The starting design was an 88-residue helical minibinder directed at a helix-turn-helix transcriptional regulator from an uncultured Megasphaera species. None of the binders described here was made or assayed, and all structures and binding effects are predictions.

Target: MMWRKAMPPGATVRDVLAERGMTVPVFARLMGFSEARAEAFLCGDALLTPEIAAALEKILGVPARFWRNLELSYRADLTKVLEEDMV

Starting design: SMEEILGYPYRKVALAIVAAHEAYDTEPEEAIKEKFRELIREMYRKGVTLEDIIDFARKAAEMLKPGNDPEILDKLYEIFKELAEELA

Modelled complex:
Amino acid sequence: MMWRKAMPPGATVRDVLAERGMTVPVFARLMGFSEARAEAFLCGDALLTPEIAAALEKILGVPARFWRNLELSYRADLTKVLEEDMV
Amino acid sequence: SMEEILGYPYRKVALAIVAAHEAYDTEPEEAIKEKFRELIREMYRKGVTLEDIIDFARKAAEMLKPGNDPEILDKLYEIFKELAEELA
Repeated sequence: MMWRKAMPPGATVRDVLAERGMTVPVFARLMGFSEARAEAFLCGDALLTPEIAAALEKILGVPARFWRNLELSYRADLTKVLEEDMV
Repeated sequence: SMEEILGYPYRKVALAIVAAHEAYDTEPEEAIKEKFRELIREMYRKGVTLEDIIDFARKAAEMLKPGNDPEILDKLYEIFKELAEELA
């Protein structure tokens, strides 16, 4: 089942960027990120904060509540994966 | 990779359901259904099973409930499920 592998919200952001034809450098500039920070975020190495969720809505048109819900779901999934690894 | 393929279908379902939720009061139901059909057909072409499609829709609808209308999300889940069964 896919719930056993945590899927970071950055993967979904990357899908939307591809659909819109937006490059990572352009995304980084619009977010106010360095390109390194943008790549870390898209790889799932960074938290999706409420401020980032709002920026994603402004830039991509996907509701901030969607991104915040994805982040909460990811954190819950990550906790399950970590608990299984600690057994 | 198979993991990327399986992750991609869930993400597309979640995006489709949130878009339908946002459009619920402004788009005719048939327009929402046709967008769901297009996605479901693509998922079947890529080998996603009916069981997984229903599971993705259920998980996406539940994930979206905080801060949204749960009755609308439950209806969108049922619509998605019925279409997946019809197109199976």

The binder sat against the target mainly through its second and fourth helices. On helix 2, R11 formed a salt bridge with target D15, while A14, L15 and V18 gathered around target F66. At the end of helix 4 and in the following loop, the backbone of M63, L64 and P66 hydrogen-bonded to target N69. Helix 1 lay beside the target's N-terminal loop, where binder E3 paired with target K5.

## Variant 1: position 59

After mutation of K to F at position 59, the predicted affinity was lower. This helix 4 lysine had only grazed target M1 and W3. A phenyl ring might have suited such nonpolar neighbors, but no reliable pose emerged, and the faint original contacts do not explain why.

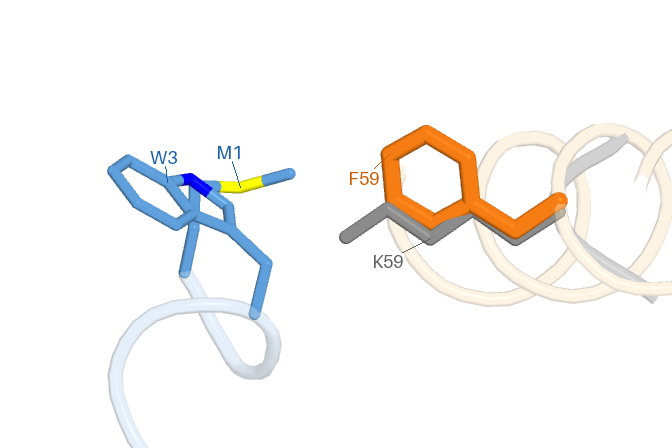
K to F at position 59, overlaid on the earlier pose near target M1 and W3, with the old side chain gray, the new one orange and target residues blue. Throughout, dashed lines are the polar contacts of just the one model drawn; some don't hold up in repeat predictions, and the text doesn't count them.

## Variant 2: position 7

The sequence containing G to Y at position 7 was predicted to bind more loosely. The glycine lay in the loop between helices 1 and 2, just within reach of target M2 and M7. The variant could not be placed with confidence, perhaps because this turn needs glycine's small size or backbone freedom.

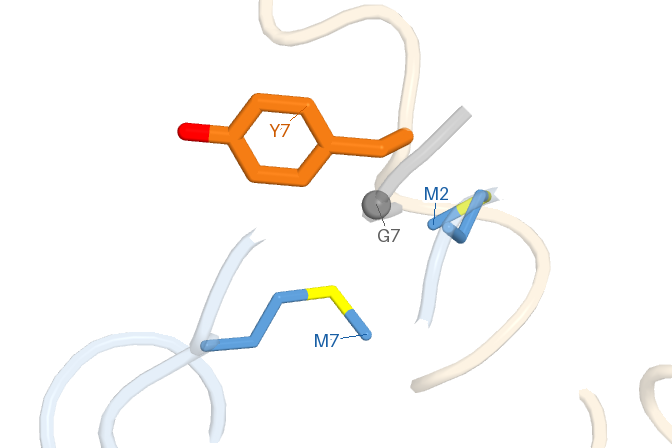
G to Y at position 7, overlaid on the earlier pose near target M2 and M7.

## Variant 3: position 55

Consider D to E at position 55, which greatly helped predicted binding. The aspartate, on helix 4, had no stable target contact. Glutamate, one methylene longer, brushed target W3, and binder E3 gained packing against target M2. These small changes hardly account for so large a gain, although glutamate is also the better helix former. This variant became the current lead.

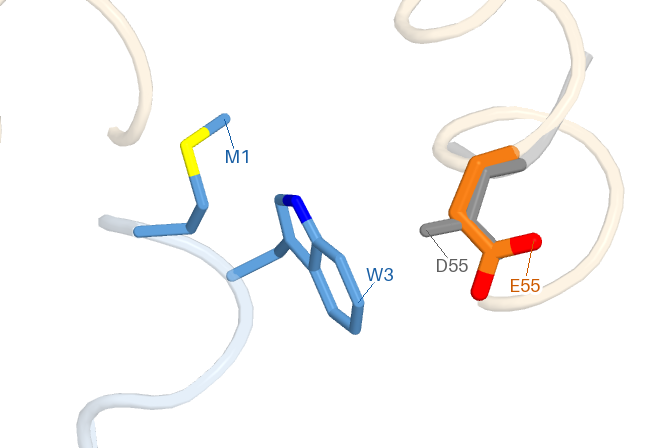
D to E at position 55, with target M1 and W3.

## Variant 4: position 11

After mutation of R to M at position 11, the computed affinity was much lower. Arginine had packed against target A11, T12 and D15 while pairing with the D15 carboxylate. Methionine offers a flexible chain but no charge, and the loss of a dependable pose suggested that the polar tip mattered.

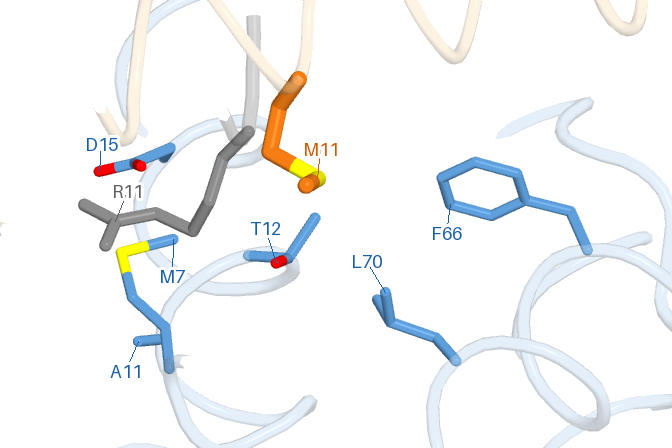
R to M at position 11, with target A11, T12, D15 and F66.

## Variant 5: positions 11, 22 and 64

The sequence containing R to K at position 11, E to Q at position 22 and L to I at position 64 was predicted to bind far more loosely, with no trustworthy pose. In the current lead, R11 paired with target D15, E22 paired with target R65, and L64 touched target F66 and N69. The mutations looked conservative, but each altered an interface residue, and this variant alone could not apportion the damage.

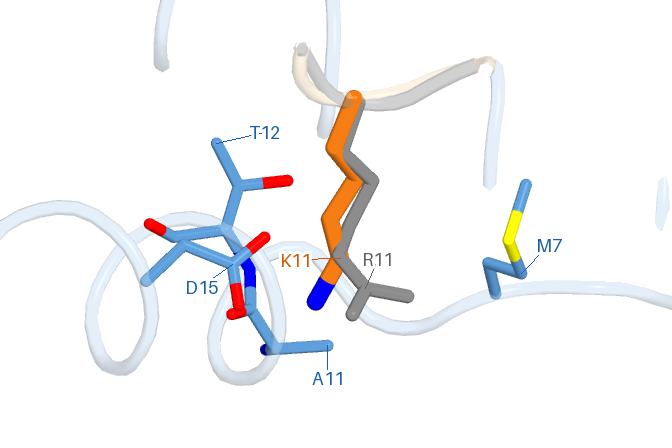
R to K at position 11, overlaid on the earlier pose near target A11, T12 and D15.

## Variant 6: positions 3, 11 and 59

Take E to H at position 3, R to Y at position 11 and K to E at position 59. Together they severely hurt predicted binding and left the pose uncertain. The original residues had formed salt bridges with target K5, D15 and D77, respectively. Removing or reversing their charges was a plausible cause, though no single mutation could be blamed.

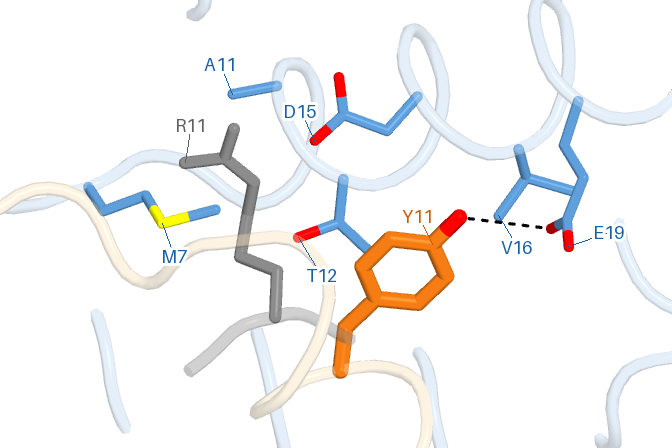
R to Y at position 11, with target T12, D15, V16 and E19.

## Variant 7: position 11

After mutation of R to F at position 11, the modelled affinity was lower. The ring gave up the salt bridge to target D15 and settled against target T12, V16, F66 and W67, and the binder shifted. Binder Y8 gained a hydrogen bond to target E19 and binder M63 reached target S73, but binder E3 and Y10 lost their packing on the N-terminal loop. Nonpolar contact apparently made up for arginine only in part.

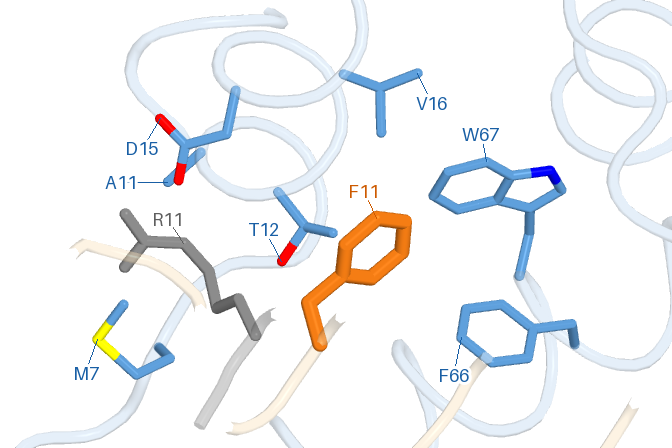
R to F at position 11, with target T12, D15, V16, F66 and W67.

## Variant 8: position 67

The sequence containing G to Q at position 67 was expected to bind much more loosely. This glycine, in the loop after helix 4, had made a backbone hydrogen bond to target R65. With glutamine, no convincing pose was found. A side chain may have disturbed the loop as it was arranged in this particular design.

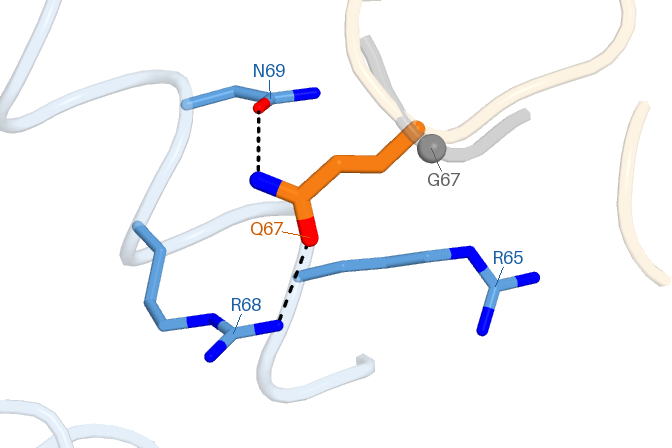
G to Q at position 67, with target R65, R68 and N69.

## Variant 9: position 55

Next came E to L at position 55, which left predicted binding about the same. The light touch on target W3 disappeared, as did the packing of binder E3 on target M2. Neither contact therefore seemed to explain the earlier gain at this position. Leucine, like glutamate, favors a helix more than aspartate does, which would fit both results. The current lead kept E55.

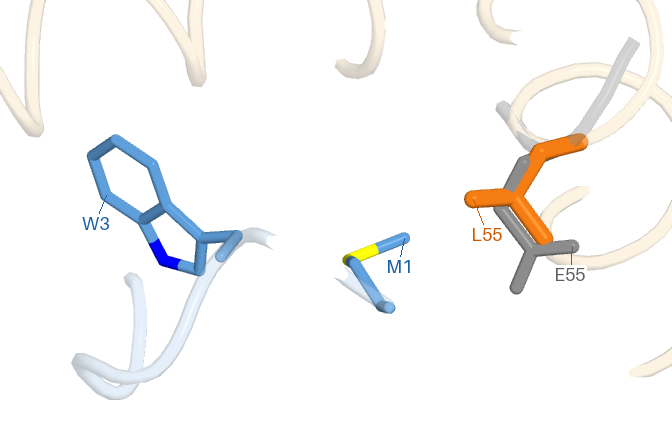
E to L at position 55, with target M1 and W3.

## Variant 10: position 52

After mutation of D to W at position 52, the predicted affinity was essentially unchanged. This helix 4 aspartate had only skimmed target M1. Tryptophan packed against target W3, as did binder Y10 and K59, but binder E3 lost its packing on target M2 and K5. One set of peripheral contacts seemed to have been traded for another, and the mutation was not kept.

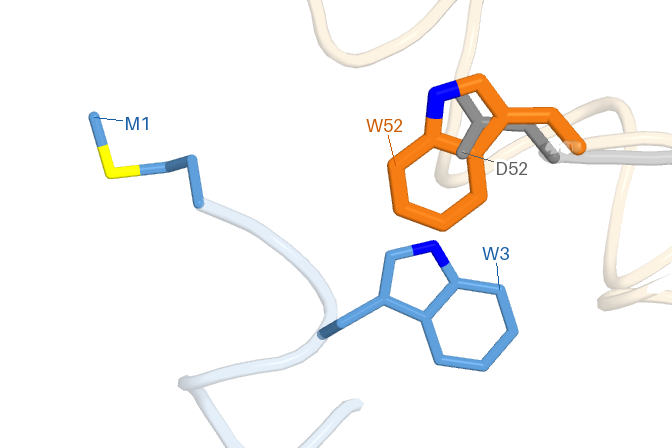
D to W at position 52, with target M1 and W3.

## Variant 11: positions 4, 15 and 64

The sequence containing E to A at position 4, L to A at position 15 and L to R at position 64 was predicted to bind far more loosely and had no reliable pose. E4 had made no lasting contact, but both leucines had packed on target F66, with L15 also reaching target T12, V16 and V62. Shortening one and charging the other may have undermined this nonpolar cluster, though their effects were not separated.

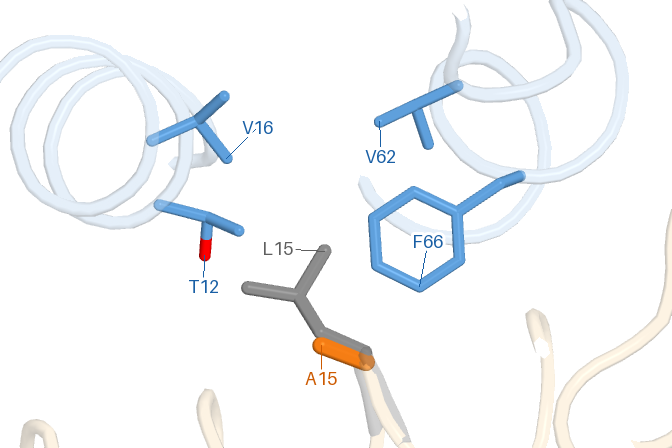
L to A at position 15, overlaid on the earlier pose near target T12, V16, V62 and F66.

## Variant 12: position 11

Consider R to K at position 11 on its own. It badly hurt predicted binding, leaving the placement of the binder in doubt. Lysine retains the positive charge, but it is shorter and lacks the flat guanidinium group that can donate paired hydrogen bonds to a carboxylate. The site at target D15 thus appeared to require arginine's geometry as well as its charge. This mutation alone could have accounted for variant 5.

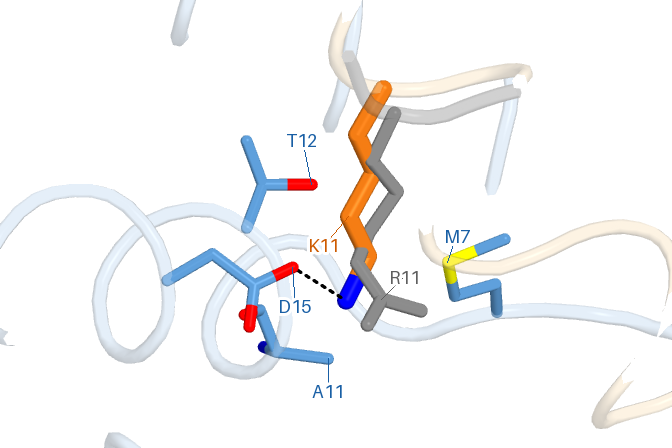
R to K at position 11, with target M7, A11, T12 and D15.

## Variant 13: positions 6, 15 and 59

After mutation of L to K at position 6, L to R at position 15 and K to E at position 59, the computed affinity was much lower. L6 had lightly touched target M1 and M2, L15 had rested in the patch around target F66, and K59 had paired with target D77. Glutamate at position 59 could repel that aspartate, but with several changes and no dependable pose, the cause remained open.

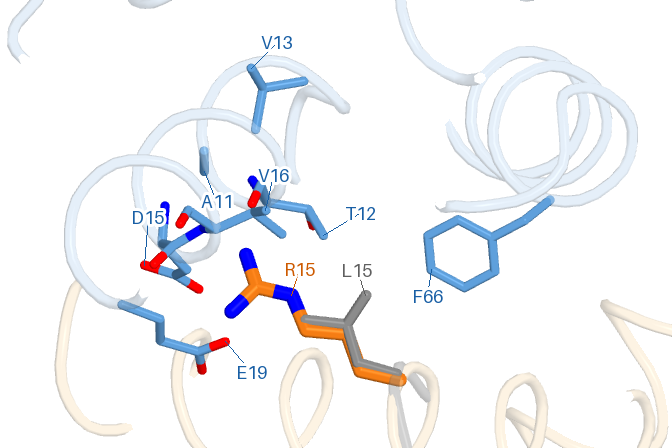
L to R at position 15, overlaid on the earlier pose near target T12, V16, E19 and F66.

## Variant 14: position 18

The sequence containing V to F at position 18 was predicted to bind far more tightly. Both side chains packed on target P63 and F66 from helix 2, but the broad phenyl ring probably covered these cyclic residues more fully. Binder L64 gained packing on target N69, binder N68 hydrogen-bonded to the same residue, and binder P66 reached target L72. Binder E3 lost packing on target M2 and K5, and binder L15 on target V16. This variant, carrying E55 and F18, became the current lead.

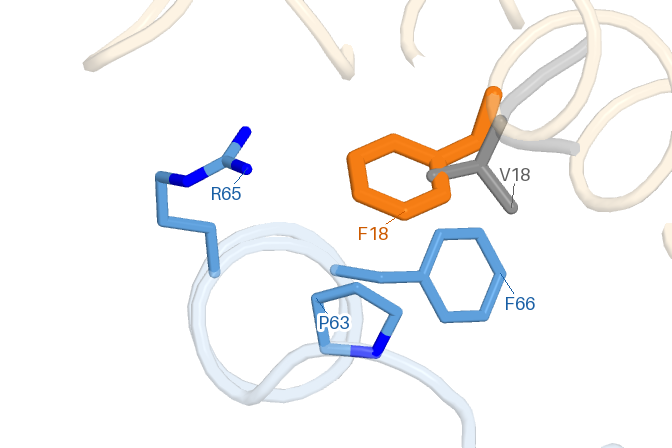
V to F at position 18, with target P63, R65 and F66.

## Variant 15: positions 8, 18 and 88

Take Y to L at position 8, F to A at position 18 and A to Q at position 88. The combination hurt predicted binding. L8 still packed on target D15, and position 88 stayed clear of the interface. A18 kept target F66 but lost P63, and the recently gained contacts of binder L64, P66 and N68 disappeared. Despite some recovered contacts at binder L15, E22 and L64, removing the ring was the likeliest cause, though it was not isolated here.

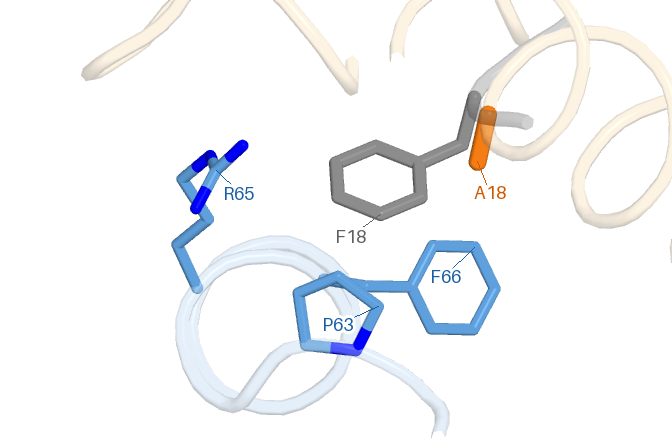
F to A at position 18, with target P63, R65 and F66.

## Variant 16: positions 15, 64 and 68

After mutation of L to T at position 15, L to T at position 64 and N to W at position 68, the expected affinity was much lower, and no clear pose remained. Both leucines had packed on target F66, and N68 had hydrogen-bonded to target R65 and N69. Threonine offers less nonpolar surface than leucine, and tryptophan cannot reproduce asparagine's amide, so any of the mutations could have contributed.

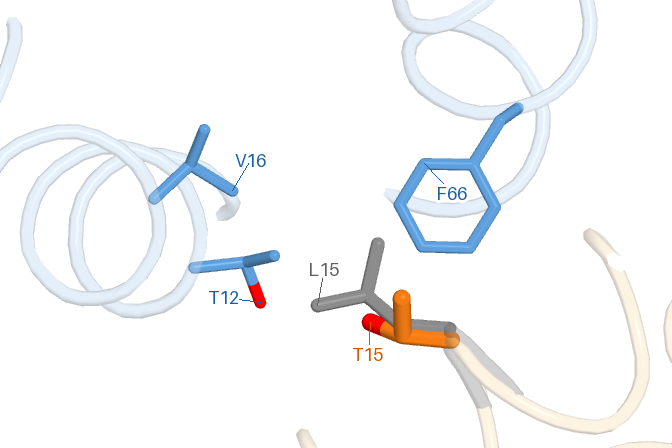
L to T at position 15, overlaid on the earlier pose near target T12, V16 and F66.

## Variant 17: positions 15, 56 and 67

The sequence containing L to R at position 15, F to M at position 56 and G to Q at position 67 was predicted to bind more tightly. R15 preserved leucine's packing on target T12 and F66 and added a salt bridge to target E19. Q67 packed on target R65, which glycine had by then only grazed, while position 56 remained out of contact. Binder E3, K59 and M63 also gained packing on target K5, W3 and S73, respectively.

No mutation could be credited individually. R15 and Q67 had each appeared in a much poorer variant, so their effects evidently depended on the surrounding sequence, possibly including F18. This variant became the current lead, with all its mutations retained.

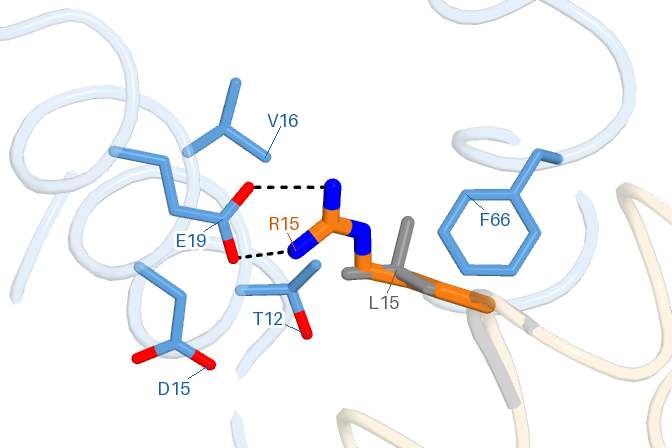
L to R at position 15, with target T12, D15, V16, E19 and F66.

## Variant 18: position 18

Consider F to V at position 18, which sharply hurt predicted binding. The ring had spanned target P63, R65 and F66, and without it the binder could not be confidently placed. Valine had supported a pose in the starting design, so the newer mutations may have increased the binder's reliance on phenylalanine.

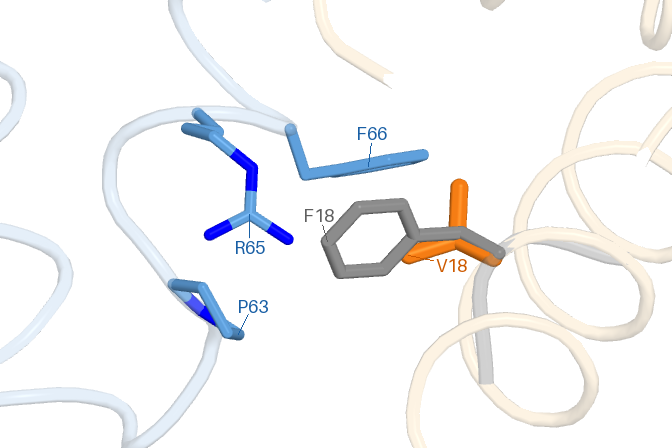
F to V at position 18, overlaid on the earlier pose near target P63, R65 and F66.

## The final design and the target's preferences

The best design was variant 17, which differed from the start at R15, F18, E55, M56 and Q67. Its interface was modelled with confidence, and its predicted binding was far better than that of the starting design.

Final design: SMEEILGYPYRKVARAIFAAHEAYDTEPEEAIKEKFRELIREMYRKGVTLEDIIEMARKAAEMLKPQNDPEILDKLYEIFKELAEELA

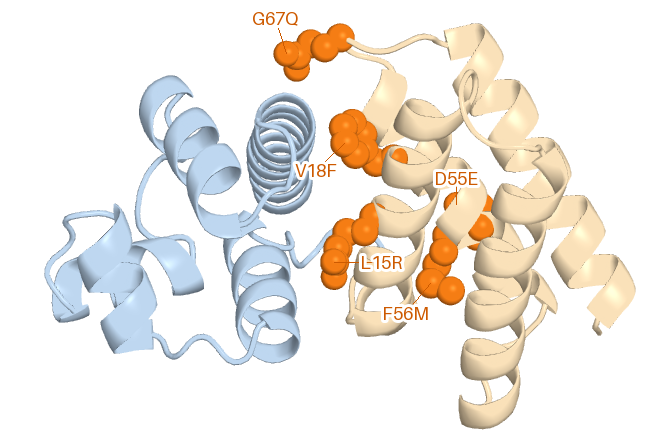
The final complex, with the target pale blue, the binder pale orange and side chains that differ from the start as orange spheres.

The predictions most clearly favored arginine at binder position 11, paired with target D15, and phenylalanine at position 18, covering target P63, R65 and F66. Around them, binder A14 and L64 packed on target F66. Position 15 needed, by inference, enough length to pack there too, as leucine and arginine did. In the final design, binder K12 and R15 paired with target E19, binder E22 paired with target R65, and the stretch from M63 to N68 supplied hydrogen bonds to target N69 and R65. Position 55 did better with glutamate or leucine than with aspartate, while extra packing on target W3 from position 52 brought no net benefit.

The predictions argued against replacing R11, even with lysine, shrinking F18, or introducing tyrosine at position 7 or phenylalanine at position 59. Changes to L64 and charge reversal at K59 occurred only in poor combinations and remain suspect, while glutamine at position 67 was favored only alongside other mutations. Overall, the models favored a binder that surrounds target F66 with nonpolar surface, includes an aromatic ring reaching target P63, and presents positive side chains to target D15 and E19.